Student: The target is the twitching motility protein PilT from Bacillota.

Target sequence: MVRVIFGEKGTGNSKRIIQMANDSVDETQGSVVFIDAEGQYLFDLKHAIRFIDAGHYNINSPKMFYGFLAGIAAQDFDLQRIYVDGFRKLVKHPLNELEAMFAQIQDFADKSGIDIFIGVSEDGGEMPSYLKKYV

Starting binder: NEELKEFIMGMAFAIKEIGPDNEDYIERAARTFAEIVDGEGYTDKEVSDAFAEFLEEIEEAGDEANFSKEDLAAVRRLAELVMKFLKELR

Computed backbone of the complex, before any changes:
């Protein structure tokens, strides 16, 4: 399953995603991974959550981001949930060009039996209509 | 194919981040990815053969290099995900 947490920059979206990840620890039997590209909230995550600083890598395209998620799933057989913060710092393409990426990631997540939560912060605040099904 | 290169680069970053702490695994994965990316056809068979070679190398080295059954399973999963991506491109 893929879900998008959509909001305007500076409106607490990162704090919300961190809280969701922390709350999930008690309700998941498998691994929880938190992928961060914001760099501002490193110290608020529960120790049970695997933290990944995506800012260390040059992830800069939809297919590269998809490949990163797929590679994580290949290496962690107990993977159950992925939380992504700072997605728009990685993939800067216009949101209306990303429909295919989200569809591919949804199919990947469903077939892998994992849940993926992606924080999407966008200045100007407008959500493409295709994103409504993930919110 | 630029889209395949991008997908493979993303996978390589994931292996560096959470893969085995084993330089031989990292190097062999990088070599397999390079073969797939540098191939002109990158057919299902060419991709499958590249991963079969990776598996054979890990199996031959396993007793001497401390490769686990989980490492073998991870290679199989990488192959499956690359094959799935190739089908999505078509």
């Amino acid at each position: 399953m893929v879900r998008v947490i959509f909001g305007e920059k500076g409106t607490g979206n990162s704090k919300r995603i961190i809280q969701m990840a922390n709350d999930s620890v008690d309700e998941t039997q498998g691994s929880v991974v938190f992928i961060d590209a914001e760099g501002q909230y490193l110290f608020d995550l529960k120790h049970a959550i695997r933290f990944i600083d995506a800012g260390h890598y040059n992830i800069n395209s939809p297919k590269m981001f998809y490949g990163f998620l797929a590679g994580i799933a290949a290496q962690d057989f107990d993977l159950q949930r992925i939380y992504v913060d700072g997605f728009r710092k990685l993939v800067k393409h216009p949101l209306n060009e990303l429909e295919a990426m989200f569809a591919q990631i949804q199919d990947f997540a469903d077939k892998s039996g994992i849940d993926i939560f992606i924080g999407v912060s966008e200045d100007g605040g407008e959500m493409p209509s295709y994103l409504k099904k993930y919110v | 194919n630029e889209e395949l290169k991008e997908f493979i680069m993303g996978m390589a970053f994931a292996i560096k981040e959470i893969g085995p702490d084993n330089e031989d695994y990292i190097e062999r994965a990088a070599r397999t990815f390079a073969e797939i990316v540098d191939g002109e056809g990158y057919t299902d068979k060419e991709v499958s053969d590249a991963f079969a070679e990776f598996l054979e190398e890990i199996e031959e080295a396993g007793d001497e290099a401390n490769f686990s059954k989980e490492d073998l399973a991870a290679v199989r999963r990488l192959a499956e995900l690359v094959m799935k991506f190739l089908k999505e491109l078509r």

All structures and binding effects here come from a prediction model, not from laboratory measurement.

The first round mutates binder Leu81 to Tyr and Lys84 to Glu. Leu81 packs against target Ala70 and Phe108, while Lys84 pairs with target Asp107 near Lys111. What happens?

Tutor: Predicted binding is stronger, so this becomes the template. Tyr81 also reaches target Ala73 and Ala74, probably covering more nonpolar surface. Glu84 forms a salt bridge with Lys111 but sits near the like-charged Asp107. Either mutation could be responsible.

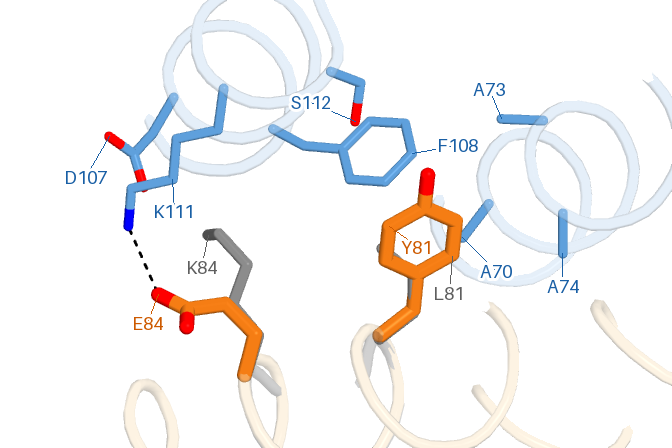
Leu81 to Tyr and Lys84 to Glu near target Ala70, Phe108 and Lys111, with old side chains gray, new ones orange and target residues blue. These views use one predicted model apiece and draw its polar contacts as dashes; the discussion ignores those that don't recur across predictions.

Student: What about binder Gly10 to Thr with Glu88 to Lys? Gly10 grazes target Met64, Gly67 and Phe68, and Glu88 hydrogen-bonds to target Tyr66.

Tutor: The pair is predicted to impair binding. Thr10 hydrogen-bonds to the target backbone, but the binder shifts and Lys88 finds no stable partner. Crowding at position 10 or the lost Tyr66 bond could explain it.

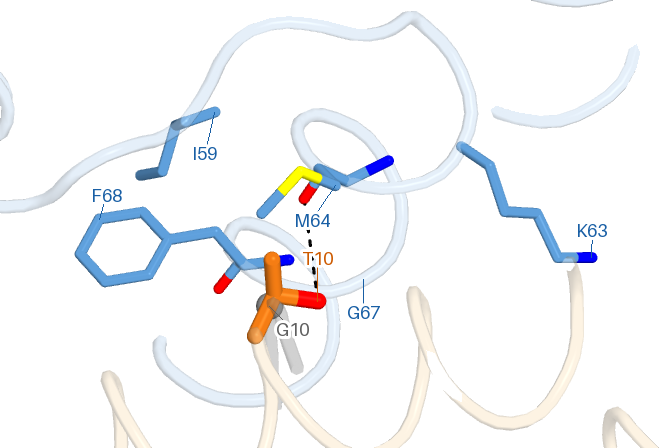
Gly10 to Thr beside target Met64, Gly67 and Phe68.

Student: Next come binder Glu17 to Lys and Pro20 to Glu. Glu17 lies against target Ile52 and Tyr57, hydrogen-bonding to the latter; Pro20 brushes target Gln75.

Tutor: Predicted affinity is much lower. Lys17 touches only Tyr57, without the hydrogen bond, and Glu20 makes no lasting contact. Losing that bond may matter, though the mutations aren't separated here.

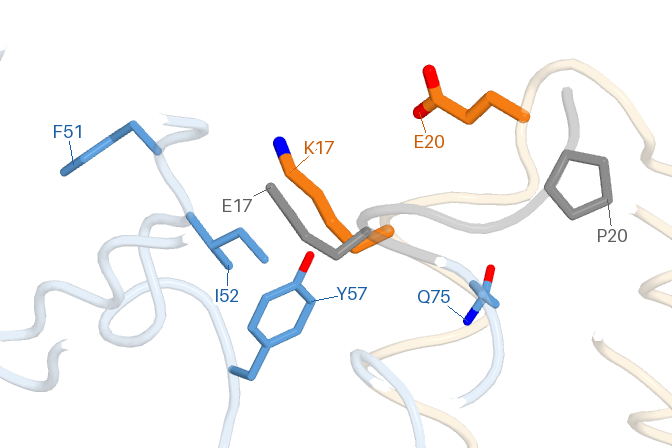
Glu17 to Lys and Pro20 to Glu with target Ile52, Tyr57 and Gln75.

Student: And binder Ala14 to Leu with Ile15 to Thr? Ala14 nestles against target Phe68, Gly71 and Ile72, and Ile15 against Gln75.

Tutor: These are expected to hurt badly. Leu14 reaches target Tyr57, while binder Glu17 loses its packing there and on Ile52. Thr15 hardly meets Gln75. Leucine may be too bulky for this spot, but Thr15 could share the blame.

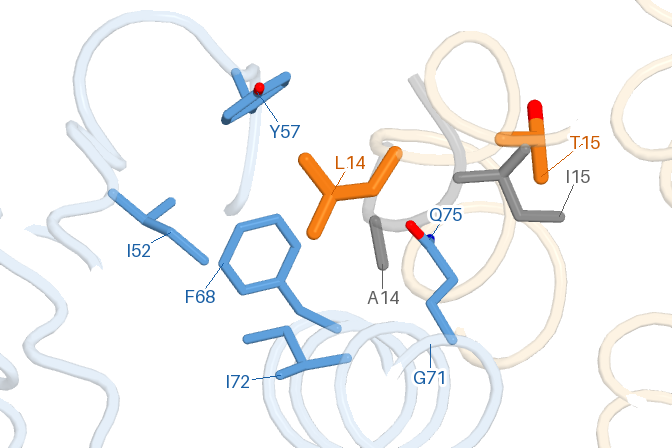
Ala14 to Leu and Ile15 to Thr among target Tyr57, Phe68, Ile72 and Gln75.

Student: Suppose binder Tyr81, which covers target Ala70, Ala73, Ala74 and Phe108, goes back to Leu.

Tutor: Predicted binding is weaker, so Tyr81 stays. Leucine gives up Ala73 and Ala74. Since Glu84 is unchanged, tyrosine earns credit of its own, probably by spreading its ring across those small side chains.

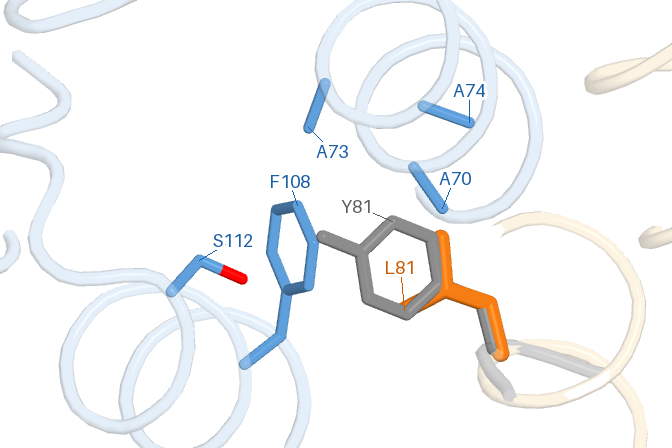
Tyr81 to Leu beside target Ala70, Ala73, Ala74 and Phe108.

Student: How does binder Glu17 to Arg fare, replacing the contacts with target Ile52 and Tyr57?

Tutor: It is predicted to impair binding severely. Arg17 has no stable contact, and neighboring binder Ile18 loses target Arg50, Ile52 and Ile72. A long, positive side chain apparently cannot replace glutamate, which can accept a hydrogen bond from the tyrosine hydroxyl.

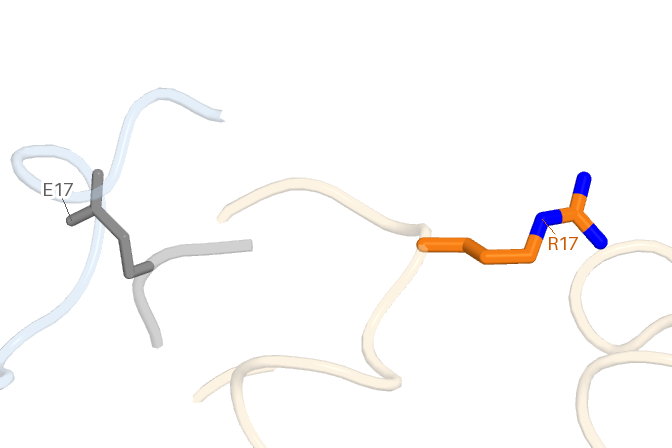
Glu17 to Arg, with the old binder overlaid on the new pose and no target residue near enough to draw.

Student: Binder Ala73 touches target Phe77. What does Ala73 to Val do?

Tutor: Predicted affinity is about the same, and the template keeps alanine. Valine meets the same ring, so its extra bulk seems to add nothing.

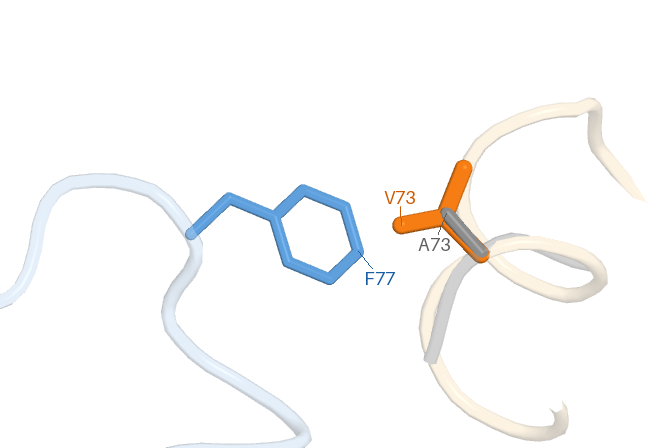
Ala73 to Val next to target Phe77.

Student: Now binder Arg77 to Lys joins Tyr81 to Leu. Arg77 rests on target Ala74 and Phe77, and Tyr81 on the alanine patch and Phe108.

Tutor: Together they are expected to hurt. Lys77 loses Phe77, and Leu81 again misses target Ala73 and Ala74. Leu81 alone already lowers predicted affinity, so the lysine's effect is unclear.

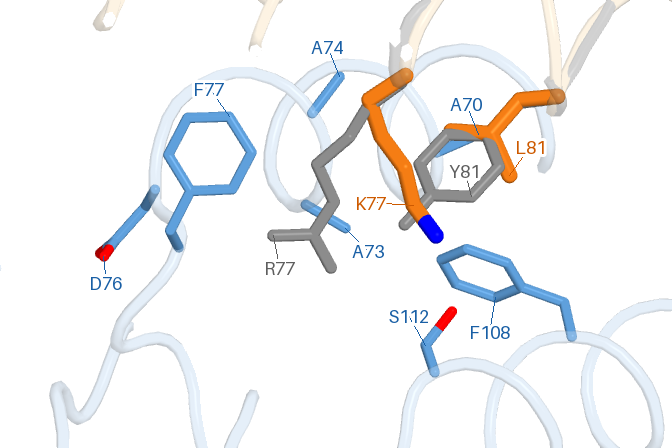
Arg77 to Lys and Tyr81 to Leu near target Ala73, Ala74, Phe77 and Phe108.

Student: What about binder Met11 to Phe? Met11 packs on target Gly67, with a hydrogen bond between their backbones.

Tutor: This is predicted to improve binding and becomes the new template. Phe11 lies across target Gly67, Ala70 and Gly71, where tiny residues plausibly leave room for a ring. The pose also shifts: binder Lys16 reaches target Tyr57, Glu17 reaches Ile72, and Tyr25 bonds to the Gly71 backbone, while some other contacts lapse. The gain may partly reflect that repositioning.

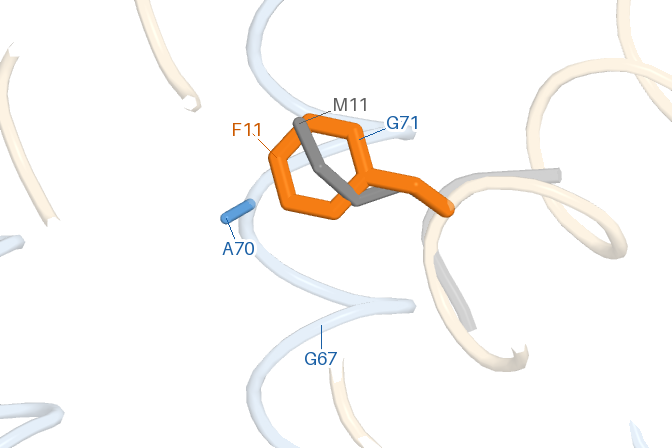
Met11 to Phe over target Gly67, Ala70 and Gly71.

Student: Binder Ile36 sits against target Tyr66 and Phe108. Does Ile36 to Leu matter?

Tutor: Predicted binding is essentially unchanged, and Ile36 stays. Leucine retains only Phe108, and binder Glu40 loses its salt bridge to target Lys63, so those lost contacts look dispensable.

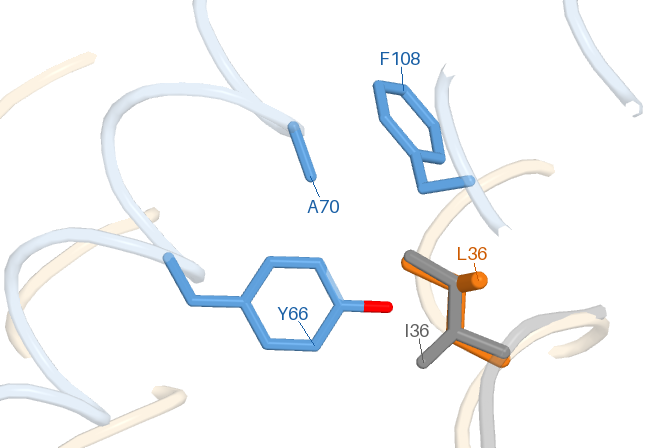
Ile36 to Leu near target Tyr66 and Phe108.

Student: Consider binder Phe7 to Leu and Phe11 to Leu. Phe7 contacts target Lys63, Tyr66 and Gly67, and Phe11 covers Gly67, Ala70 and Gly71.

Tutor: Predicted affinity holds about level, so the template stands. Leu7 keeps Tyr66 and Gly67, while Leu11 only skims the surface. The contacts don't explain this tolerance, which cautions against calling either ring essential.

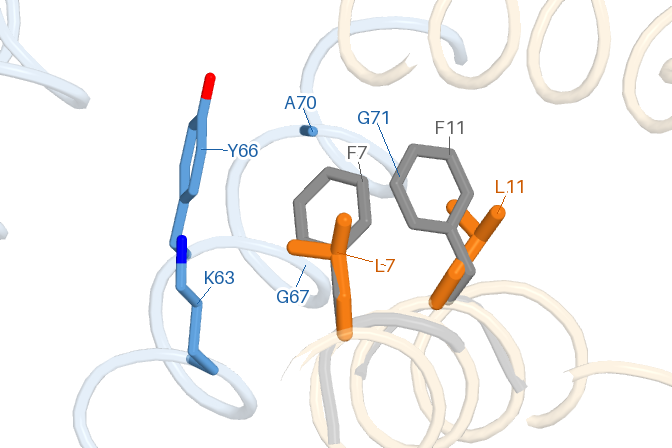
Phe7 to Leu and Phe11 to Leu along target Tyr66, Gly67, Ala70 and Gly71.

Student: And binder Ile18 to Val, where isoleucine touches target Ile72 and Gln75?

Tutor: There is little change in predicted binding, and it isn't carried forward. The shorter valine reaches only Gln75, suggesting that its contact with Ile72 can be spared.

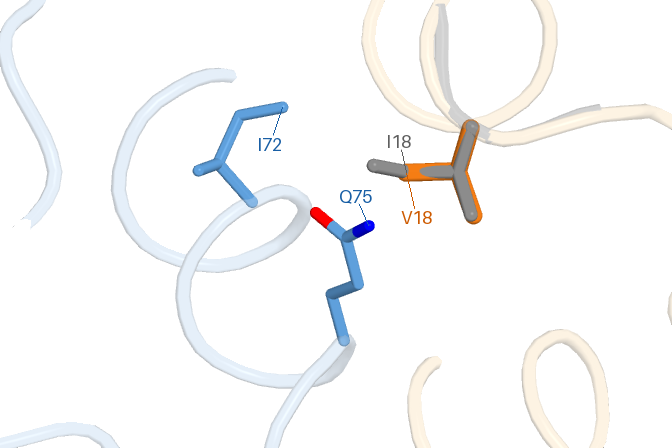
Ile18 to Val beside target Ile72 and Gln75.

Student: Take binder Gly10 to Tyr with Glu40 to Asp. Gly10 lightly touches target Met64, Gly67 and Phe68, and Glu40 pairs with target Lys63.

Tutor: Predicted binding is far weaker, and the model cannot place the binder with confidence, so there are no reliable contacts to read. I suspect tyrosine has no room, since the Thr10 design also suffers and the Glu40 bridge seems dispensable. Neither Gly10 mutation appears alone, however.

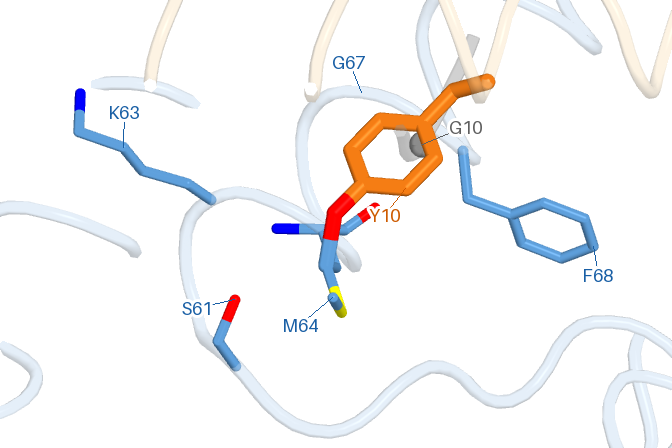
Gly10 to Tyr near target Met64, Gly67 and Phe68.

Student: What of binder Met9 to Glu and Glu56 to Lys? Met9 leans on target Met64, while Glu56 has no regular partner on the target.

Tutor: They are expected to make little difference and aren't kept. Glu9 still meets Met64, perhaps through its methylene groups, and Lys56 remains unengaged.

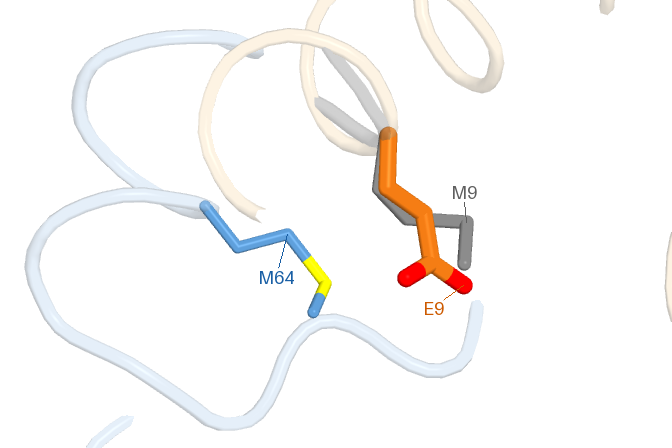
Met9 to Glu beside target Met64.

Student: Binder Asp71 makes no persistent target contact either. How about Asp71 to Glu?

Tutor: Predicted affinity stays much the same, as does the template. Glutamate keeps the charge and finds no partner, so little effect makes sense.

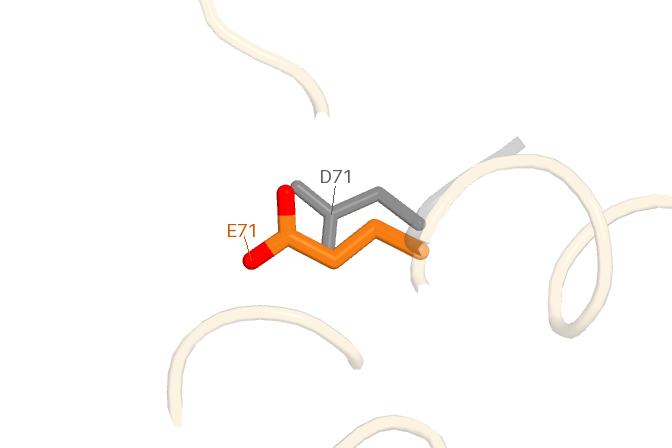
Asp71 to Glu, with no target residue near enough to draw.

Student: What happens with binder Glu17 to Lys alone? Glu17 now packs against target Ile52, Tyr57 and Ile72 and hydrogen-bonds to Tyr57.

Tutor: Predicted affinity is far lower, and glutamate stays. Lys17 holds no stable contact, the pose moves, and binder Lys16 loses Tyr57 too. As with arginine, a positive side chain seems unable to anchor this end of the helix.

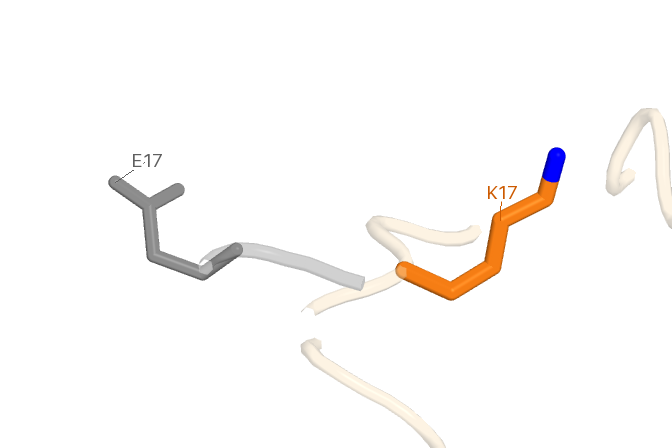
Glu17 to Lys, with the old binder overlaid on the new pose and no target residue near enough to draw.

Student: Which design is best overall, and what does this target want?

Tutor: The best carries Met11 to Phe, Leu81 to Tyr and Lys84 to Glu. Its predicted binding is far stronger than the starting binder's, with a confidently modelled interface.

Final binder: NEELKEFIMGFAFAIKEIGPDNEDYIERAARTFAEIVDGEGYTDKEVSDAFAEFLEEIEEAGDEANFSKEDLAAVRRLAEYVMEFLKELR

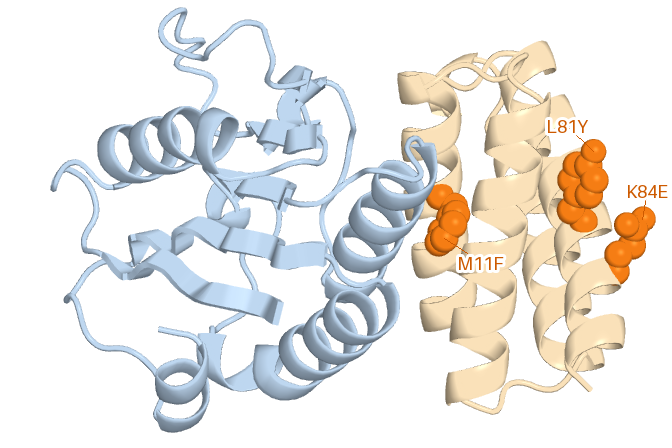
The final complex, with the target pale blue, the binder pale orange and side chains that differ from the start as orange spheres.

Tutor: The predictions favor a binder helix lying along the target helix from Lys63 to Gln75. Binder Glu17 is the clearest requirement, accepting a hydrogen bond from target Tyr57 and packing by Ile52 and Ile72. Binder Phe13 covers target Tyr57, Ile59, Met64 and Phe68, and Tyr25 bonds to the Gly71 backbone, though no round varies either.

Phenylalanine is favored over methionine at binder position 11, facing target Gly67, Ala70 and Gly71, although paired leucines at 7 and 11 do about as well. Tyrosine is favored over leucine at 81, where the earlier template covers the target's alanine patch and Phe108. Binder positions 9, 18, 36 and 73 tolerate the mutations tried.

Above all, the predictions argue against lysine or arginine at binder position 17. More tentatively, since the evidence comes from paired mutations, they favor keeping Gly10 and Ala14 small where the helices meet.